# Editing a minibinder against a DUF1492 domain-containing protein

The target is a DUF1492 domain-containing protein, with this sequence: MGRNQTKADMLLKELKAIKTNTIELEKDIEATRGSVLSSPQWNDMKVSGGIKQSQTDKNVAIIDRCDTQIEQIQKNLKRKSEILKMIYQLEDKEHQNVLLAGYVNCETFDDACDSLKMSKAKYFTIKRKAIEKLNILI

The starting minibinder is: SRARRRARAAAEAMPPADLVDYADEAAEELENGLVSEANRQTQKGILSVLAERIEEVMRRLPPEETEELARARDRLRRLQ

Co-folded model of the target and the binder:
Amino acid sequence: MGRNQTKADMLLKELKAIKTNTIELEKDIEATRGSVLSSPQWNDMKVSGGIKQSQTDKNVAIIDRCDTQIEQIQKNLKRKSEILKMIYQLEDKEHQNVLLAGYVNCETFDDACDSLKMSKAKYFTIKRKAIEKLNILI
Amino acid sequence: SRARRRARAAAEAMPPADLVDYADEAAEELENGLVSEANRQTQKGILSVLAERIEEVMRRLPPEETEELARARDRLRRLQ
């Protein structure tokens, strides 16, 4: 029987999505920063000419996009911390460990089960209980 | 493969509700881009095994008890 999506289910899906989104933002910034650093860039306020103005405009736009992406990463990290604090409020350490393995530390639930040295049947049973408890707290 | 054999063994030990949760989790991982490119074919193999097991379970249940199993199976098949 499939479970209706609860507040805890949505929160945990958000946590997992934050990981992927943050990694992609970091990759985009790294590639963009490399491009800007390898280009001659001057903060000369007296630079004129169409081609130089166009390159300066491109550099400013790139820097502004990177700043926006960095801001988003900072928001992602703050939100991740808020969600982790909620998970850490669970009384049962096994519940915490199952949620952390499934939504934070491992890419797949197979890896999570291997990491926890736990059967898949036990993993889903504990996960279901952990989500129920988490939903009560939030 | 070893991954497919492990998935079948695990799925055979599961009641229908847990099997649906397993299938949904595996599908969501693929849908949301959470599986690395290197692991995508292995994951699709697992989805195939889960769909086969779901059909086996559905054949043993009354039709009115199979709605969620069918939904999960259809989700797995769309990701093949």
């Amino acid at each position: 029987m499939g479970r209706n999506q609860t507040k805890a289910d949505m929160l945990l899906k958000e946590l997992k999505a934050i990981k992927t989104n943050t990694i992609e933002l970091e990759k985009d910034i790294e590639a963009t920063r490399g491009s800007v650093l390898s280009s001659p860039q001057w903060n000369d306020m007296k630079v004129s000419g169409g081609i130089k103005q166009s390159q300066t405009d491109k550099n400013v736009a790139i820097i502004d996009r990177c700043d926006t992406q960095i801001e988003q990463i900072q928001k992602n990290l703050k939100r991740k911390s808020e969600i982790l604090k909620m998970i850490y409020q669970l009384e049962d350490k096994e519940h915490q460990n199952v949620l952390l393995a499934g939504y934070v530390n491992c890419e797949t639930f197979d890896d999570a089960c291997d990491s926890l040295k736990m059967s898949k049947a036990k993993y889903f049973t504990i996960k279901r209980k952990a989500i129920e408890k988490l939903n009560i707290l939030i | 493969s070893r991954a497919r054999r492990r998935a079948r063994a695990a799925a055979e030990a599961m009641p229908p509700a847990d099997l649906v949760d397993y299938a949904d989790e595996a599908a969501e991982e693929l849908e949301n881009g959470l599986v690395s490119e290197a692991n995508r074919q292995t994951q699709k193999g697992i989805l195939s095994v889960l769909a086969e097991r779901i059909e086996e379970v559905m054949r043993r249940l009354p039709p009115e008890e199979t709605e969620e199993l069918a939904r999960a199976r259809d989700r797995l098949r769309r990701l093949q």

Every structure and outcome here is a computed prediction, and none has been measured in the lab.

1. What does V20I, in the binder's second helix, do? Predicted affinity stays about the same. Isoleucine adds a carbon to an already hydrophobic side chain, but the model cannot place either version on the target with confidence, so there are no reliable contacts to compare. The starting sequence remains the best design so far.

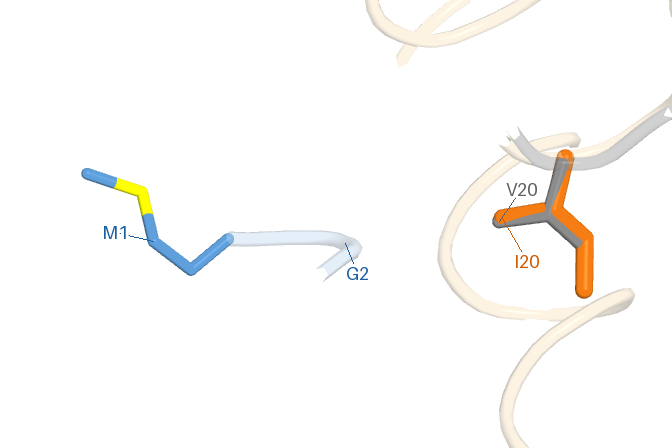
The V20I edit, with the old side chain in gray, the new one in orange, and target residues Met1 and Gly2 in blue. The close-ups each come from a single predicted structure, whose polar contacts are dashed; only those that persist from model to model count as bonds in the text.

2. How about D21T in the second helix, together with E68F in the fourth? The pair is expected to reduce affinity and is dropped. Both edits remove a negative charge, but the binder's placement is uncertain before and after, so contacts cannot explain the result.

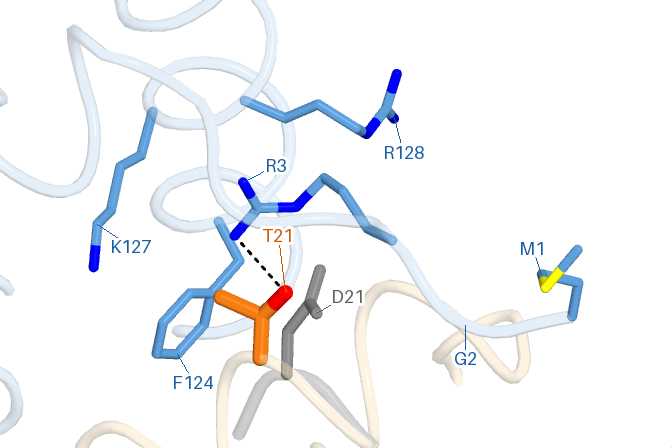
D21T, with target residues including Arg3, Phe124, Lys127 and Arg128.

3. What happens with A17G and E29Q, both in the second helix? Predicted affinity increases, and both edits are carried forward. The binder now takes up a definite position. The backbone of its Gly17 hydrogen-bonds to target Arg128, while its Gln29 rests against target Thr108 and Phe109 and hydrogen-bonds to Asp110. A neutral amide plausibly suits that acidic neighbor better than glutamate does, and glycine may allow a closer approach, but neither edit is tested alone.

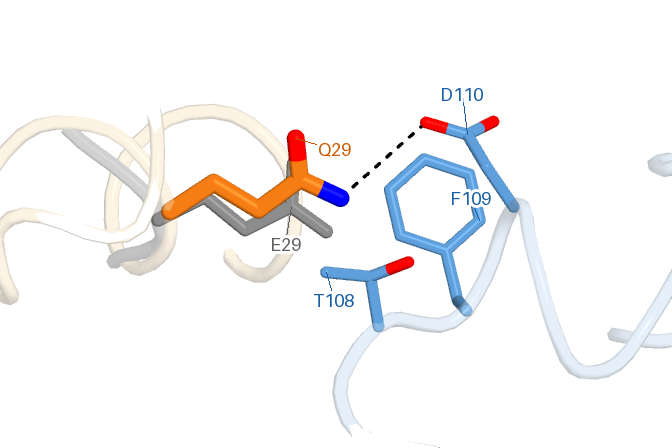
E29Q, with target Thr108, Phe109 and Asp110.

4. Does E25D, in the second helix, make a difference? Predicted affinity decreases sharply relative to the best design so far. Binder Glu25 lies against target Phe109 and Phe124 and forms a salt bridge with Lys127. With aspartate, the model no longer settles on a binding mode. The charge is unchanged, which suggests that glutamate's extra carbon is needed to reach past the rings to the lysine. Glutamate stays.

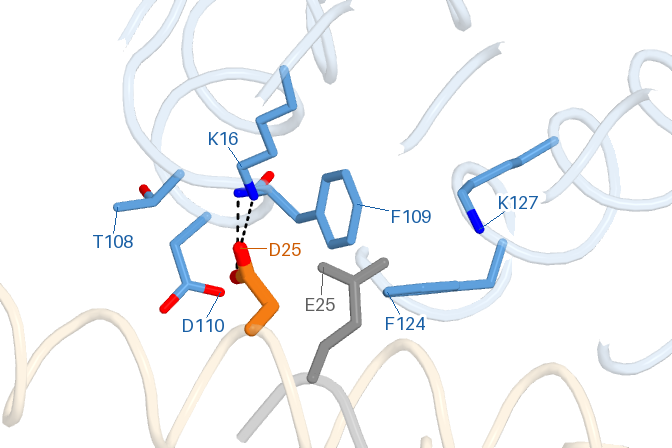
E25D, with target residues including Phe109, Phe124 and Lys127.

5. What if Q29N shortens the binder's new amide side chain? The design becomes far less likely to bind, by the model, and is set aside. Glutamine reaches target Thr108, Phe109 and Asp110, whereas asparagine leaves the whole binder without a dependable placement. Since the amide is retained, length is the probable issue.

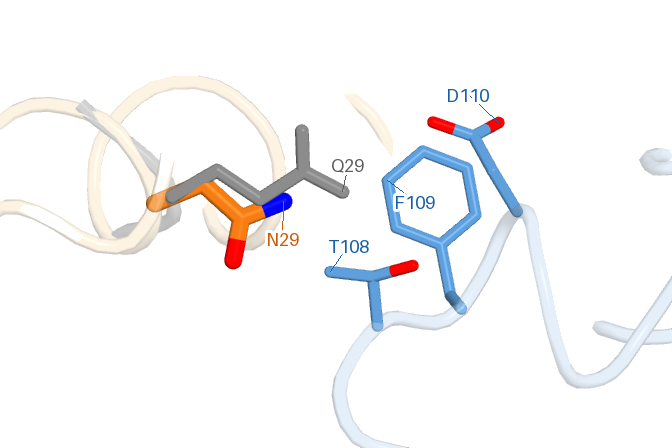
Q29N, with target Thr108, Phe109 and Asp110.

6. What comes of pairing E37D in the third helix with A72V in the fourth? Together they are predicted to destabilize the complex greatly, and neither is kept. Neither original residue touches the target consistently, yet the docking becomes uncertain, so direct contacts offer no explanation. Aspartate and valine both favor helices less than the residues they replace, so the binder's own fold may suffer.

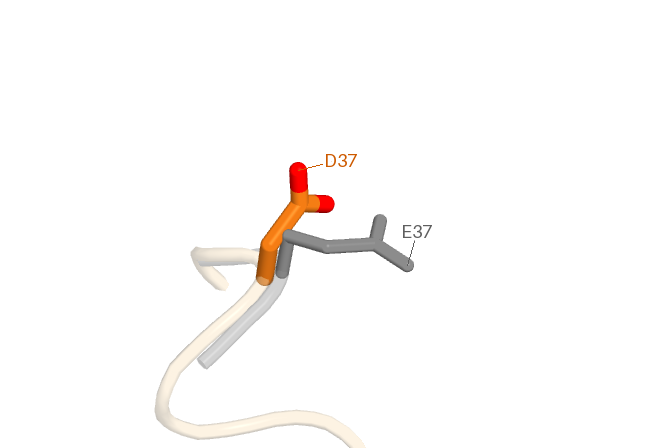
E37D, with no target residue near enough to be drawn.

7. How do D18E in the second helix and E68R in the fourth fare together? They are expected to reduce affinity substantially and are discarded. Binder Asp18 touches target Phe124, hydrogen-bonds to Thr125 and forms a salt bridge with Arg128. Binder Glu68 touches target Met1 and hydrogen-bonds to Asn4. After the edits, no convincing arrangement emerges. The longer acid might fit poorly, or the new arginine might be repelled near target Arg3, and this trial cannot separate the two.

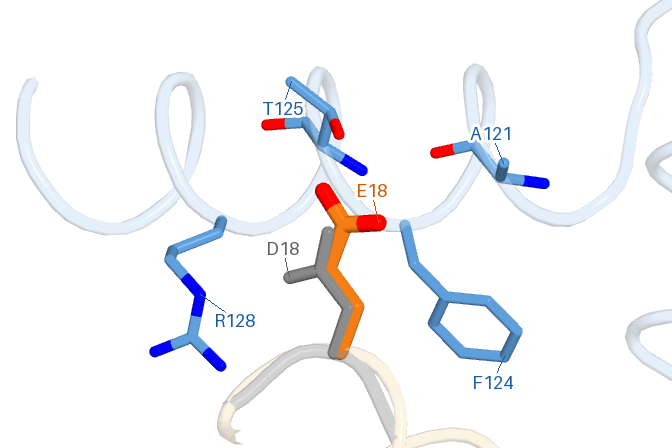
D18E, with target Ala121, Phe124, Thr125 and Arg128.

8. What is the effect of Q43R, in the third helix? Predicted affinity increases greatly, and the edit joins the best design so far. Binder Gln43 has no lasting contact with the target, but arginine forms a salt bridge with target Asp110, presumably helped by both its reach and its positive charge. Binder Gln29 gives up its hydrogen bond to that aspartate, while binder Ala26 comes to rest on target Phe109. The exchange appears well worth the lost bond.

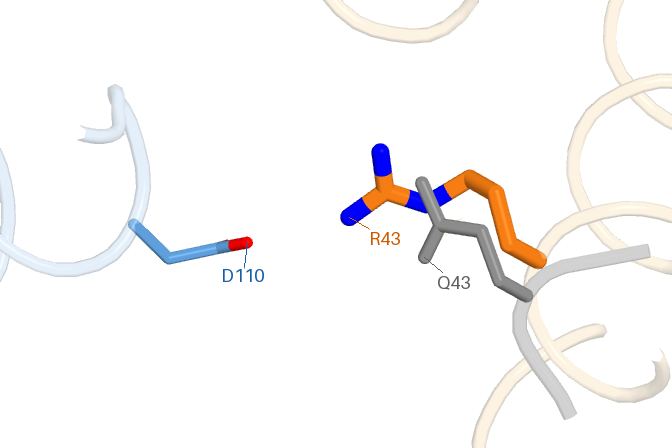
Q43R, with target Asp110.

9. Does removing a hydroxyl from the second helix with Y22F matter? The edit is predicted to destabilize the complex severely, so tyrosine stays. Either ring packs against target Phe109, Lys120 and Phe124. Elsewhere, binder Ala10 loses touch with target Lys120, and binder Glu68 gains contact with target Gly2. These small shifts do not readily explain so large an effect, though the comparison points to some role for the hydroxyl.

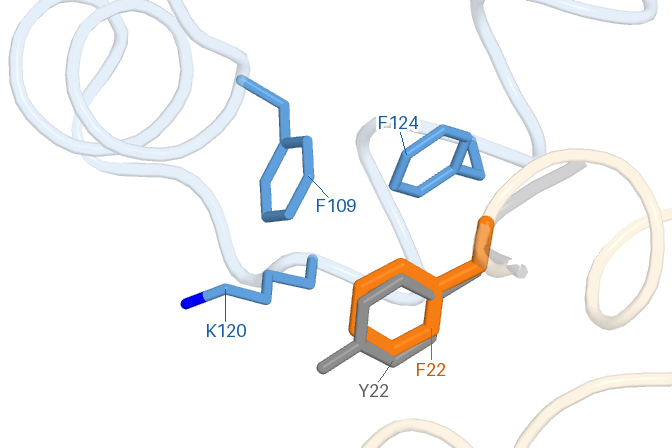
Y22F, with target Phe109, Lys120 and Phe124.

10. What if E25Q and R43M replace two charged side chains with neutral ones? By the model, this variant is much less likely to bind, and it goes no further. The edits remove the charges behind the salt bridges to target Lys127 and Asp110, and the binder's position becomes unclear. Either loss, or both, could be responsible.

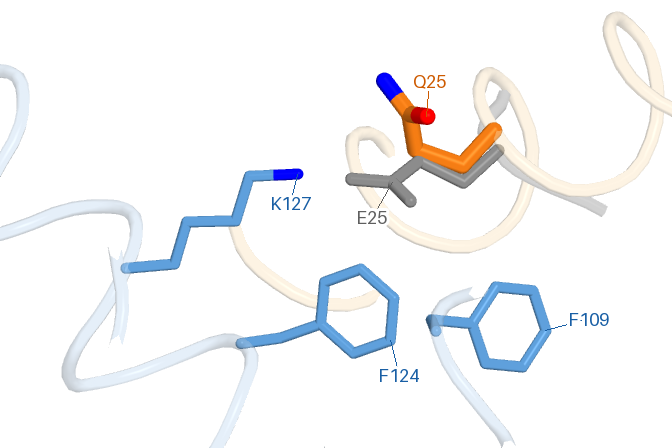
E25Q, with target Phe109, Phe124 and Lys127.

11. How does the charge reversal E25K play out? It brings a steep decrease in predicted affinity and is rejected. Glutamate pairs with target Lys127 while touching Phe109 and Phe124, but the lysine variant cannot be docked reliably. Repulsion between the two lysines is a reasonable guess, on top of the missing salt bridge.

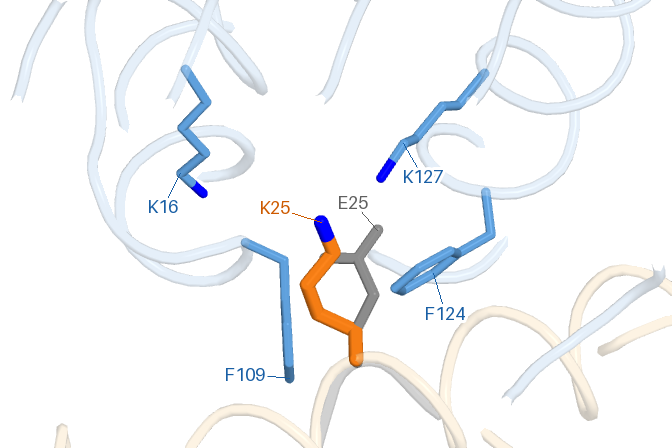
E25K, with target Lys16, Phe109, Phe124 and Lys127.

12. What does R75F do in the fourth helix? It is expected to enhance affinity and is carried forward. Binder Arg75 makes no consistent target contact, whereas phenylalanine lies against target Met1. Binder Asp24 also gains contact with that methionine, and binder Val20 with target Gly2 and Arg3. An aromatic ring is a good partner for methionine's nonpolar side chain and may help settle the target's N-terminal loop against the binder.

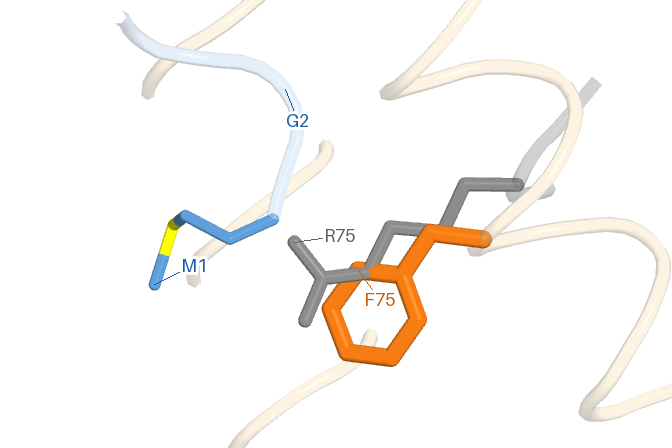
R75F, with target Met1 and Gly2.

13. What about a hydrophobic side chain in the second helix, through E25L? Predicted affinity decreases markedly, and the edit is not adopted. Leucine could in principle suit target Phe109 and Phe124, which glutamate touches, but it cannot form the salt bridge to Lys127. The model finds no clear binding mode, suggesting that nonpolar contact alone is insufficient here.

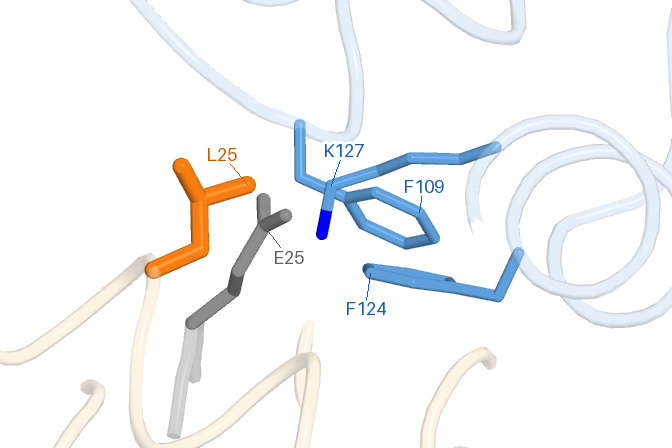
E25L, with target Phe109, Phe124 and Lys127.

14. And E25I, which branches closer to the backbone? This too is predicted to destabilize the complex strongly. Glutamate's packing and salt bridge again give way to an uncertain placement. Taken together, the variants suggest that binder position 25 needs both negative charge and sufficient length, and it keeps its glutamate.

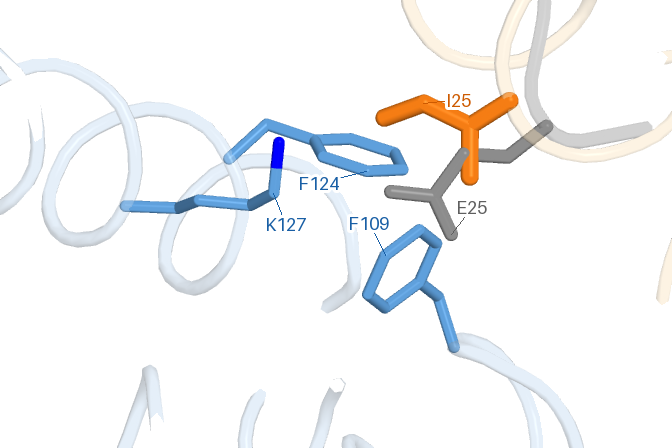
E25I, with target Phe109, Phe124 and Lys127.

15. What changes with A26N, one residue along? The design is about as likely to bind as before, by the model. Alanine and asparagine both touch target Phe109, so there seems to be room for the larger, polar side chain but little to gain from it. The best design so far retains alanine.

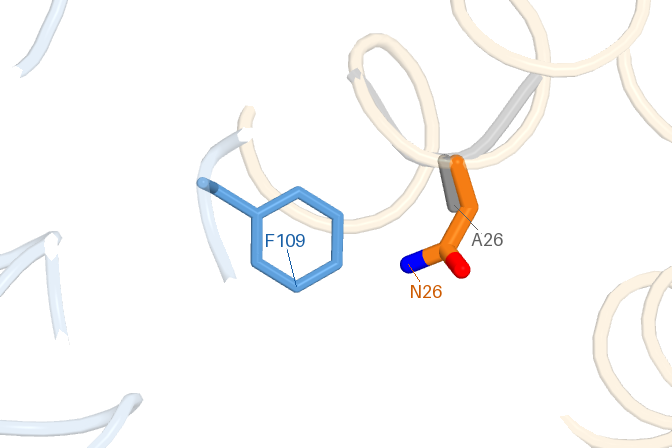
A26N, with target Phe109.

16. How does R71F, in the fourth helix, turn out? It is expected to reduce affinity, so arginine remains. Binder Arg71 touches target Gly2 and hydrogen-bonds to its backbone, as well as to target Asn4. Phenylalanine packs against target Met1 and Gly2 but cannot make those bonds. Binder Asp24 also loses its hydrogen bonds to the backbone of target Gly2 and Arg3, and binder Val20 loses contact with that glycine. The new packing apparently fails to make up for the polar network.

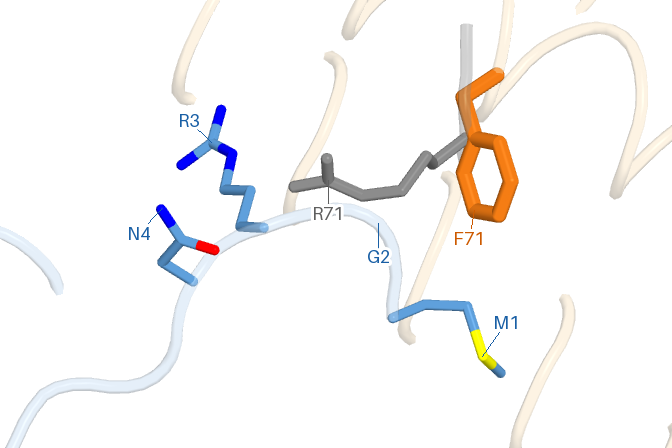
R71F, with target Met1, Gly2, Arg3 and Asn4.

17. What happens when Q29Y adds a ring to the second helix? A large decrease in predicted affinity follows, and glutamine is retained. Binder Gln29 fits against target Thr108 and Phe109, while the tyrosine variant has no well-defined position on the target. The ring may be too bulky. Given the asparagine result, this site seems sensitive to size in both directions.

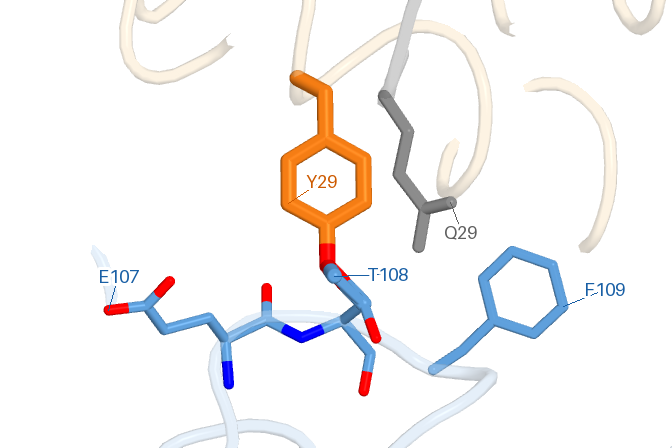
Q29Y, with target Glu107, Thr108 and Phe109.

18. What if F75V puts a smaller hydrophobic residue in the fourth helix? The edit is predicted to destabilize the complex and is left out. Unlike phenylalanine, valine does not stay in touch with target Met1, probably because it is too short. Binder Asp24 also loses its contact with that methionine and its hydrogen bond to the backbone of target Gly2, and binder Val20 no longer packs against the glycine.

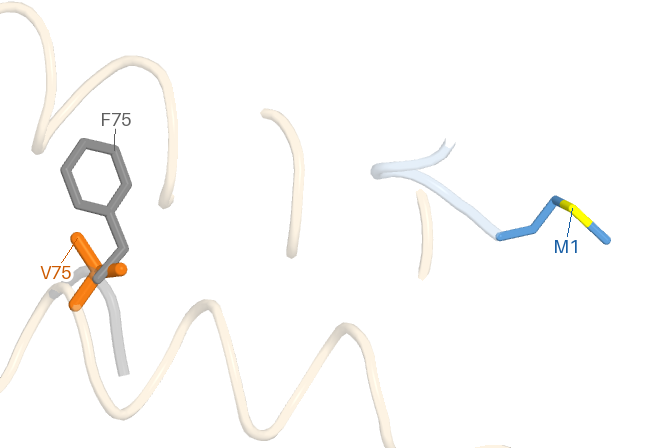
F75V, with target Met1.

The best design overall carries A17G, E29Q, Q43R and R75F. It has a confidently modelled interface and far higher predicted affinity than the start.

Its sequence is: SRARRRARAAAEAMPPGDLVDYADEAAEQLENGLVSEANRQTRKGILSVLAERIEEVMRRLPPEETEELARARDFLRRLQ

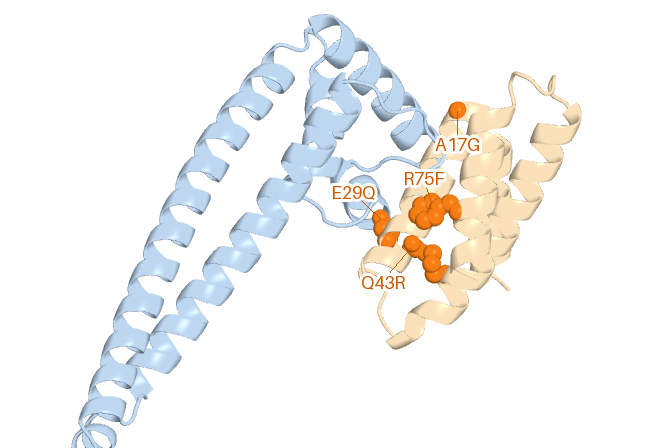
The whole final complex, with the target in pale blue, the binder in pale orange and the side chains that differ from the start as orange spheres.

Against this target, the predictions favor a helix that covers target Phe109 and Phe124, with complementary charges around them. On the binder, that means tyrosine at 22, glutamine at 29 and glutamate at 25, which touches both rings and reaches target Lys127. Position 26 accepts alanine or asparagine. Binder Asp18 and Asp21 pair with target Arg128, and binder Gly17 offers it a backbone hydrogen bond, though none of these is tested alone. From the third helix, binder Arg43 supplies a long, positive partner for target Asp110.

At the target's N-terminal loop, the predictions favor a large hydrophobic side chain at binder position 75 to meet target Met1, alongside hydrogen bonding from binder Asp24, Glu68 and Arg71. They argue against shortening binder Glu25 or removing its negative charge, shrinking or enlarging Gln29, taking the hydroxyl off Tyr22, trimming Phe75, and trading the hydrogen bonds of Arg71 for an aromatic ring.